# Nanobody mutations against a Leptospiraceae nucleotidyl transferase domain protein

An arginine on a short strand, with more arginines and lysines on the nearby helices, is the most distinctive residue of this site. The target is the polymerase nucleotidyl transferase domain-containing protein of a Leptospiraceae bacterium, and the binder is a nanobody (VHH). Nothing here is assayed: all structures and effects on binding are a model's predictions.

Target sequence: MIPPFNTHPLVRQYNDIKKYFRKYETDLSRERIHEFREYARLIDLANMHVAFDITGSLNFGMTVDQSDVDVVLYVHCDDHGLTECTRDNCGKFRDIETQILQTLIRAYAARRHDLQIIDCVNLTLLGHELDRGNAEADIVLRFAFYRSICRSINAALLRPYHLKLQNNSQLVEDLKPHLFAVFDGLCNSSQHRLSMRKYQERLRAMDVAIPDSILTQIRNHLDDFADYDRNEEVLGRLHE

Starting nanobody: EVQLVESGGGLVQAGGSLRLSCVASGIDIWDSEMAWYRQPPGNERDWVATIGLRGTQYADSVKGRFTVSRDNAKNTLYLQMNSLEPEDTATYYCWDEEDNIWGQGTLVTVSS

Predicted starting complex, target first:
């Protein structure tokens, strides 16, 4: 069941394809997920609460030695007023990023991984904008997008915010055109097509014979994106 | 195919007990964050219990009566429900919070 605030048909297709690949999750993917769980648990003992949303190959369980690891960080912060956390303005973001790199890079030292925090979502700001029902707040849109397609670490930290969004019907309705535009941008990218091909190749290298039905689902997912844009007024606005 | 399948629901008298099961296939759940939710008739889904990084947690309305656990060998999440009340009547859903995967639900009806 997909969260009610994201009803884009391609979200269901994306998640169904992801579930197929996750059935064959690599040992390295399991190890990397465990490392993020351990980091979140250890920092919790120091009374610092973080969560992650996982993107890319790790999200699909298809990480190999050469794969980059890209994650979204969630943290509470009010050190710079009620504003977005960026590397320029947020010591907490920089400190956590440094800790993650120092902790995990040593475990990665014999491998050619790049590890990157691609976004930092300030939960304090997110909570405020959710309480205001602000569909124009970029942070609300990014949260809704990640919650639709990402694999989460310490998701219990995110639950109150997920419920605030899910239970606000007007906000959900107002977000729809914006969320569709963000997802359409992802699915229309050459990077998304390349990723699908790489994951198929990785399964074949594991001696997994991919059924024709799954190959057809992947092709239709990638082709349906273009057709969906042409046939839906809402999707037309999402391309703006 | 990755899926979660709930079972063990049914009709039970107030004061009775039921054990719900959620069998995962296609993924391992042994160290994932897993939760139980319930949807009473005509109402929104309510959180019931979680098993995850911080151990087990329960909604105030079920604390002391319900117990969440898992059996890694069977790849199964459980919800033991004791001292059931008519207000516990709902469709119960298993949720893998890490992978955002929901089961289809199992109906529990508690008669007075």
């Amino acid at each position: 069941m997909i969260p009610p605030f994201n009803t884009h048909p391609l979200v269901r297709q994306y998640n169904d394809i992801k579930k197929y690949f996750r059935k064959y999750e690599t040992d390295l993917s399991r190890e990397r997920i465990h490392e993020f769980r351990e980091y979140a648990r250890l920092i919790d003992l120091a009374n610092m609460h973080v969560a992650f949303d996982i993107t890319g190959s790790l999200n699909f369980g298809m990480t190999v030695d050469q794969s980059d690891v890209d994650v979204v960080l969630y943290v509470h912060c009010d050190d710079h007023g009620l504003t977005e956390c960026t590397r320029d303005n947020c010591g907490k973001f920089r400190d956590i990023e440094t800790q993650i790199l120092q902790t995990l890079i040593r475990a990665y030292a014999a491998r050619r991984h790049d590890l990157q925090i691609i976004d930092c979502v300030n939960l304090t700001l997110l909570g405020h904008e959710l309480d205001r029902g602000n569909a124009e707040a970029d942070i609300v849109l990014r949260f809704a997008f990640y919650r639709s397609i990402c694999r989460s670490i310490n998701a219990a930290l995110l639950r109150p915010y997920h419920l605030k969004l899910q239970n606000n019907s007007q906000l959900v309705e107002d977000l729809k055109p914006h969320l569709f535009a963000v997802f359409d941008g992802l699915c229309n990218s050459s990077q998304h097509r390349l990723s699908m091909r790489k994951y198929q190749e990785r399964l074949r290298a594991m001696d997994v014979a991919i059924p024709d039905s799954i190959l057809t689902q992947i092709r239709n997912h990638l082709d349906d994106f273009a057709d969906y844009d042409r046939n839906e007024e809402v999707l037309g606005r999402l391309h703006e | 195919e990755v899926q979660l399948v709930e079972s063990g629901g049914g009709l039970v008298q107030a004061g009775g007990s039921l054990r719900l099961s959620c069998v995962a296939s296609g993924i391992d759940i042994w160290d994932s964050e897993m939760a139980w939710y319930r949807q009473p008739p005509g109402n929104e889904r309510d959180w019931v219990a979680t098993i995850g990084l911080r151990g087990t947690q329960y909604a105030d309305s079920v604390k002391g009566r319900f117990t969440v656990s898992r059996d890694n060998a069977k790849n199964t999440l459980y919800l033991q429900m004791n001292s059931l009340e008519p207000e516990d009547t709902a469709t119960y859903y298993c949720w893998d919070e890490e992978d955002n995967i929901w089961g289809q639900g199992t109906l529990v009806t508690v008669s007075s």

Numbering runs sequentially along each chain and follows no antibody scheme. Each design is made from and compared with the parent, meaning the best design so far. All mutations are in the binder.

1. D99->N changes a CDR3 aspartate that forms salt bridges with target R22 and R151. The mutation is predicted to render the binder less potent at binding the target, and the parent stays. N99 hydrogen-bonds to R22 but no longer engages R151. Asparagine is nearly the same shape as aspartate, so the missing negative charge is the likely cause.

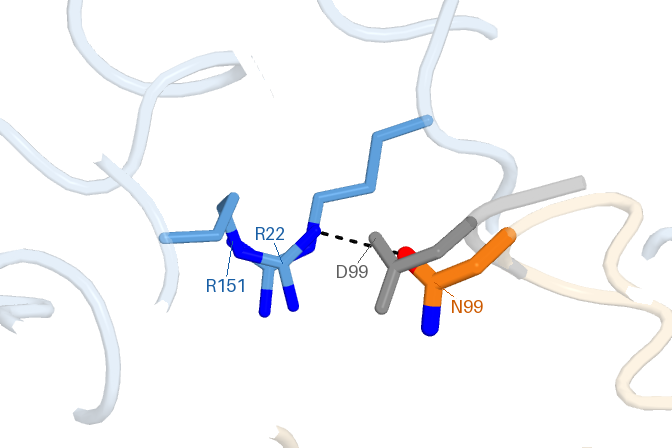
D99->N with target R22 and R151, with the old side chain in gray, the new one in orange and target residues in blue. Here and below, any dashes link polar atoms that lie close in one sampled model; some don't hold up in repeat predictions, and the text doesn't count them.

2. L53->Q + D99->V replaces a CDR2 leucine lying against target R37 and N154, along with the same bridging aspartate. Carrying both, the binder forms a predicted interaction far weaker than the parent's, and the pair is dropped. The model cannot place this binder reliably, so its contacts are unknown. Losing the charge at 99 probably contributes, as in design 1, but the glutamine's share cannot be separated.

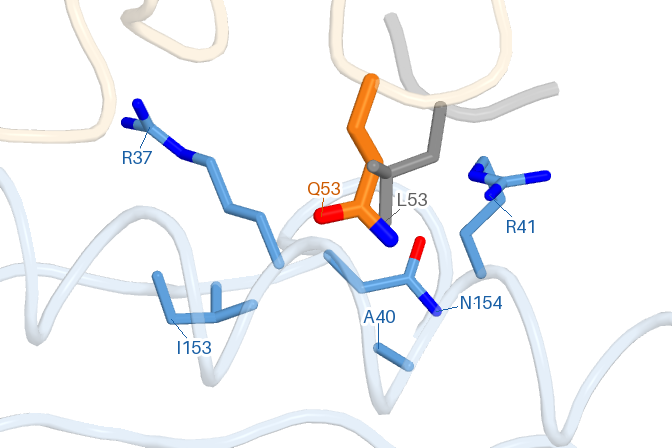
L53->Q with target R37, A40, R41, I153 and N154.

3. I27->F + E33->R + N100->Y alters CDR1 and CDR3. In the parent, I27 grazes target R22, while E33 rests on target N154 and hydrogen-bonds to the backbone of A155 and A156. Binder N100 contacts target P3 and bonds to the backbone of R147. The predicted effect on binding is strongly unfavorable, and none is kept. No dependable pose emerges. One suspect is R33, since an arginine side chain cannot accept hydrogen bonds from backbone NH groups, though either new aromatic ring could also interfere.

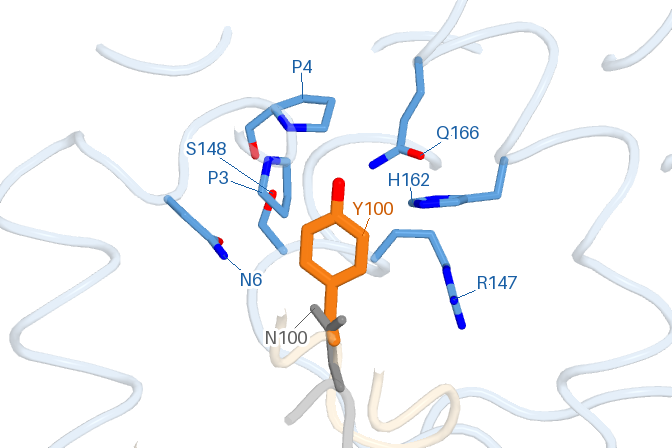
N100->Y with target P3, P4, N6, R147, S148, H162 and Q166.

4. Consider W30->K, at a CDR1 tryptophan with no lasting target contact. It helps predicted binding, and this design becomes the parent. K30 only brushes target R37, while binder framework residue Y37 gains contact with target R159. These contacts do not clearly explain the gain; removing a bulky, unengaged ring may let the loop settle differently.

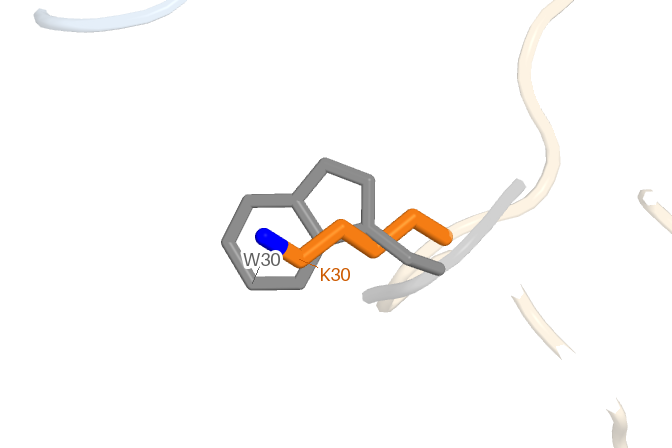
W30->K, with no target residue near enough to be drawn.

5. G26->W + W95->V + N100->H changes a CDR1 glycine just within reach of target K23, a CDR3 tryptophan lying against target H162, and the asparagine bonded to the backbone of target R147. With these mutations, the complex is expected to be more stable, and all three pass into the new parent. W26 lies against K23, V95 makes no consistent contact, and H100 lightly meets target R147, C150 and S152. An indole ring suits the long hydrocarbon stem of a lysine, which may explain the gain, but none of the three is tested alone.

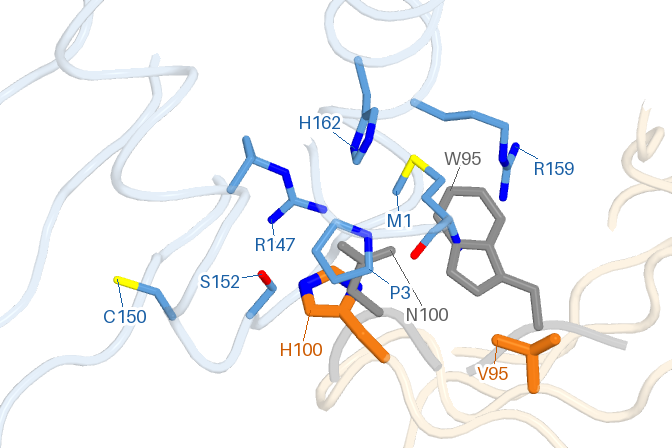
N100->H + W95->V with target M1, P3, R147, C150, S152, R159 and H162.

6. E33->H + I101->M replaces the glutamate that contacts target N154 and A155 and bonds to the backbone of A155 and A156, plus a CDR3 isoleucine resting on target K19. The computed effect on binding is severely detrimental, so the parent stays. H33 sits against N154 and A156 without the backbone bonds, and M101 hardly reaches K19, although binder H100 gains a bond to the backbone of target C150. A carboxylate is well suited to exposed NH groups at the start of a helix, so its loss at 33 is the likelier cause.

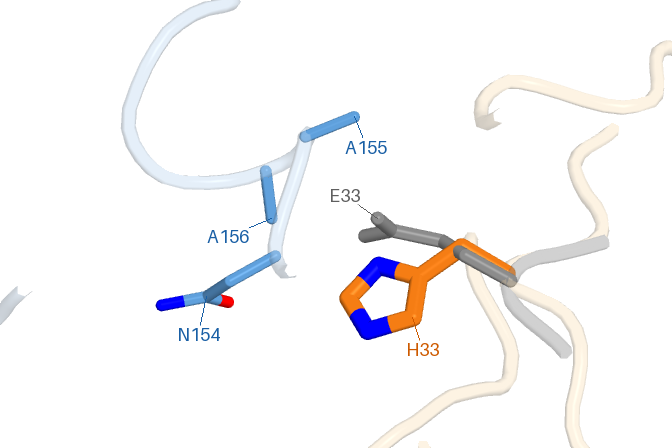
E33->H with target N154, A155 and A156.

7. L53->G + E97->R + D99->Q removes the leucine contacting target R37, R41 and N154, and two CDR3 acids: E97, paired with target R159, and D99, paired with target R22 and R151. The set renders the binder far less potent in modelled binding and is discarded. The binder's placement is too uncertain to read contacts. Making CDR3 more positive opposite these arginines is plausibly costly, and the lost leucine may add to that.

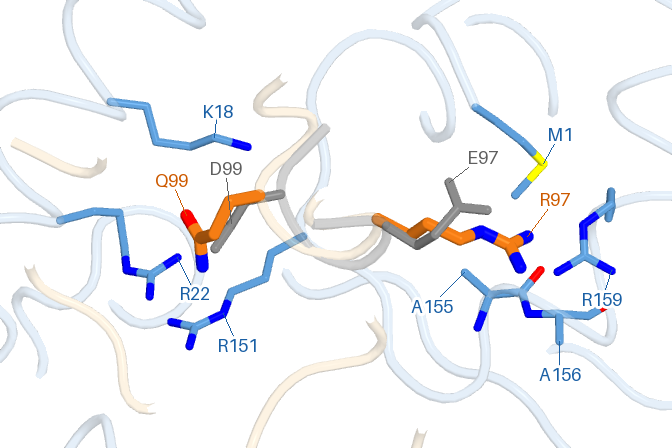
E97->R + D99->Q, laid onto the parent's pose, with target M1, K18, R22, R151, A155, A156 and R159.

8. D31->N + T50->I changes a CDR1 aspartate whose backbone bonds to target R37 and a CDR2 threonine that hydrogen-bonds to target R159. Carrying them, the binder forms a predicted interaction that roughly matches the parent's, and neither is adopted. N31 keeps the backbone bond, which needs no particular side chain, and I50 leans on target A156. Binder E97 trades its R159 salt bridge for contact with target A155, and the backbone of binder R45 bonds to target N167. Gains and losses may cancel.

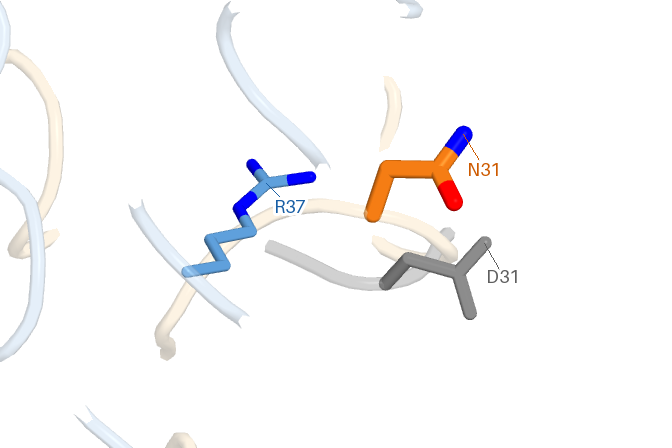
D31->N with target R37, the parent laid onto the new pose.

9. E97->A trims away the glutamate that forms a salt bridge with target R159. The prediction is no appreciable effect on binding, and the parent stays. A97 skims target S152 and A155, and binder S32 gains a hydrogen bond to target R37. This salt bridge appears dispensable, unlike the pairing at 99, so an ion pair seen in a structure need not contribute much.

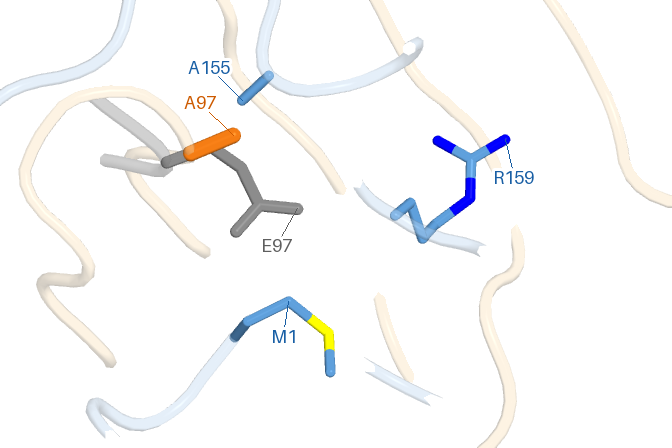
E97->A with target M1, A155 and R159.

10. Consider E97->Q + D99->Y, which neutralizes both the acid facing target R159 and the acid between target R22 and R151. It hurts predicted binding and is not kept. Q97 has only marginal contact with target S152, A155 and R159. Y99 lies against R22 and R151 and hydrogen-bonds to the latter. Since design 9 tolerates a neutral residue at 97, the loss probably comes from 99, where aromatic contact seems a poor substitute for charge.

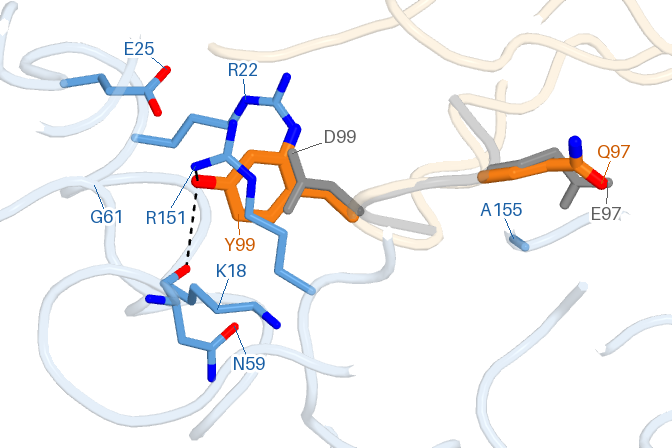
E97->Q + D99->Y with target K18, R22, E25, N59, G61, R151 and A155.

11. I27->L swaps the CDR1 isoleucine that grazes target R22 for its isomer. If the binder acquires it, the complex is expected to be about as stable as before, and the parent stays. L27 touches R22 just as faintly, as fits a conservative change at the edge of the interface.

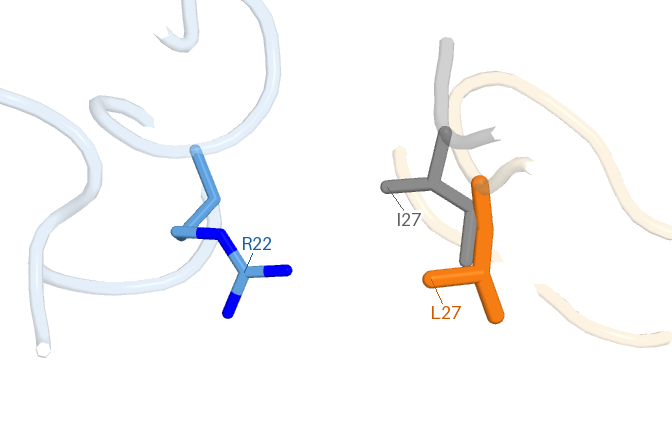
I27->L with target R22.

12. I101->T puts a smaller, polar residue in place of the isoleucine resting on target K19. Its modelled effect on binding is neutral, and it is not carried forward. T101 gives up most of that contact, while binder Y37 bonds to target R159 and binder H100 to the backbone of target C150. The K19 contact seems to be minor, which strengthens the case against H33 in design 6.

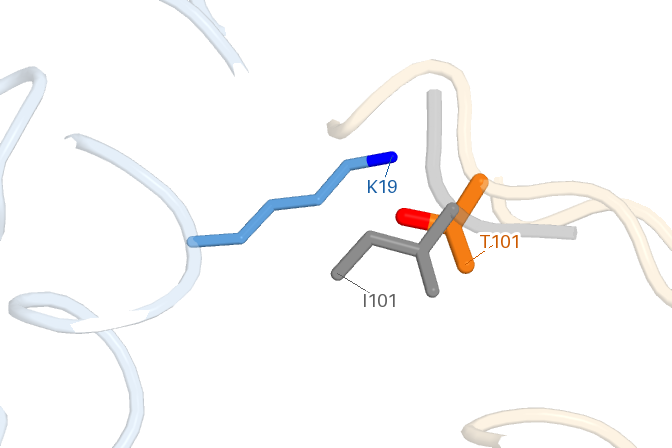
I101->T with target K19.

13. D31->E lengthens the acid whose backbone bonds to target R37. It renders the binder neither more nor less potent in predicted binding, so the parent stays. E31 keeps that bond, lies along R37 in a salt bridge, and hydrogen-bonds to target H34. The added contacts bring no clear benefit, perhaps because ordering and desolvating a flexible side chain offsets them.

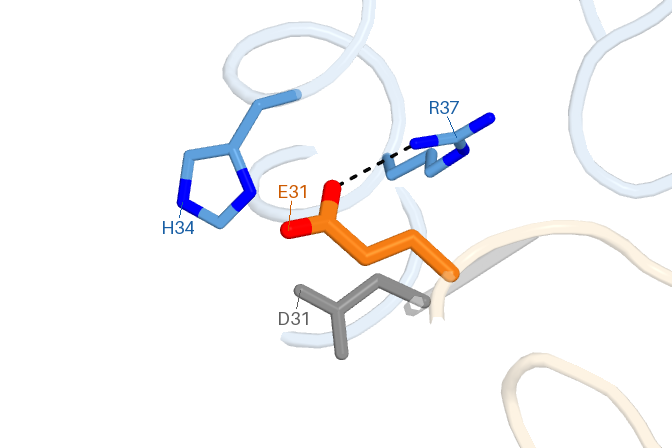
D31->E with target H34 and R37.

14. S32->K + G52->S changes a CDR1 serine that brushes target R37 and a CDR2 glycine with no regular target contact. Carrying both, the binder forms a predicted interaction far stronger than the parent's, and it becomes the new parent. S52 still has no consistent partner, and K32 sits near the like charge of target R22, which should repel it. Binder D31 exchanges its R37 backbone bond for contact with target H34, binder L53 leaves target N154 for E38, and binder Y37 bonds to target R159. The mutated residues' own contacts do not explain the gain. A shift in how the loops sit may be responsible, and neither mutation can be credited alone.

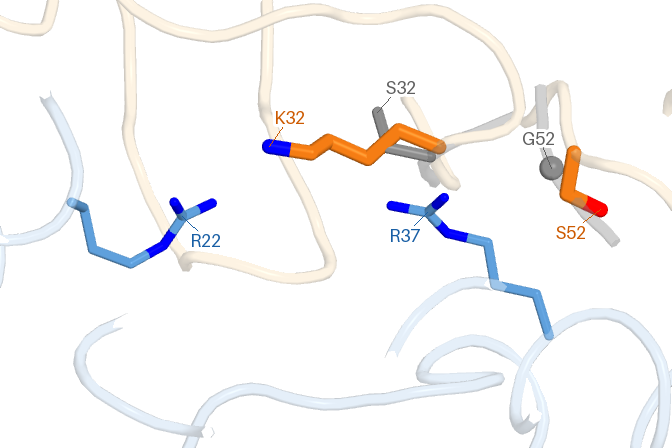
S32->K + G52->S with target R22 and R37.

15. R54->G removes a CDR2 arginine that lies against target R41, D44 and N154 and hydrogen-bonds to N154. The prediction is essentially no effect on binding, and the parent stays. G54 retains only a faint contact with R41. The arginine apparently adds little overall, possibly because nearby positive charge offsets its contacts.

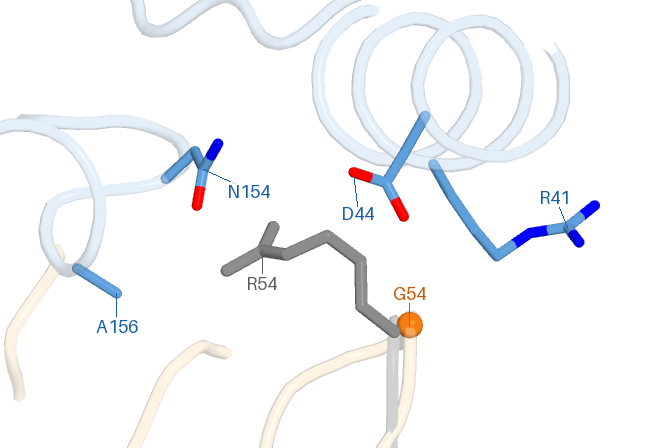
R54->G with target R41, D44, N154 and A156.

The best overall is design 14, which carries G26->W + W30->K + S32->K + G52->S + W95->V + N100->H. Its predicted binding is far better than that of the starting nanobody, and its interface is modelled with confidence.

Final sequence: EVQLVESGGGLVQAGGSLRLSCVASWIDIKDKEMAWYRQPPGNERDWVATISLRGTQYADSVKGRFTVSRDNAKNTLYLQMNSLEPEDTATYYCVDEEDHIWGQGTLVTVSS

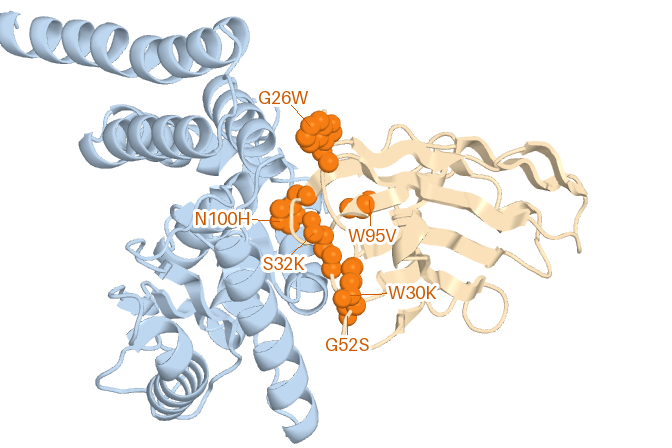
The whole final complex, with the target in pale blue, the binder in pale orange and side chains that differ from the start as orange spheres.

Against this target, the predictions favor acids at particular binder positions. The clearest is aspartate at 99, between target R22 and R151: every design that replaces it fares worse. Glutamate at 33, bonded to the target backbone from N154 to A156, also appears important, although it is never mutated alone. Binder E98 pairs with target R37 and bonds backbone to backbone with target S152, while binder W47 and W102 cover target R159 and M1 respectively, but these positions are untested.

Around that core, the predictions favor lysine at binder position 30, the combination of W26, V95 and H100, and K32 together with S52. Positions 27, 31, 50, 54 and 101 each tolerate at least one substitution, and 97 accepts alanine. Added positive charge can therefore be acceptable even on this basic surface, and an extra salt bridge need not help. What the predictions consistently disfavor is giving up the carboxylate at 99 or 33, even for a side chain that still touches the target.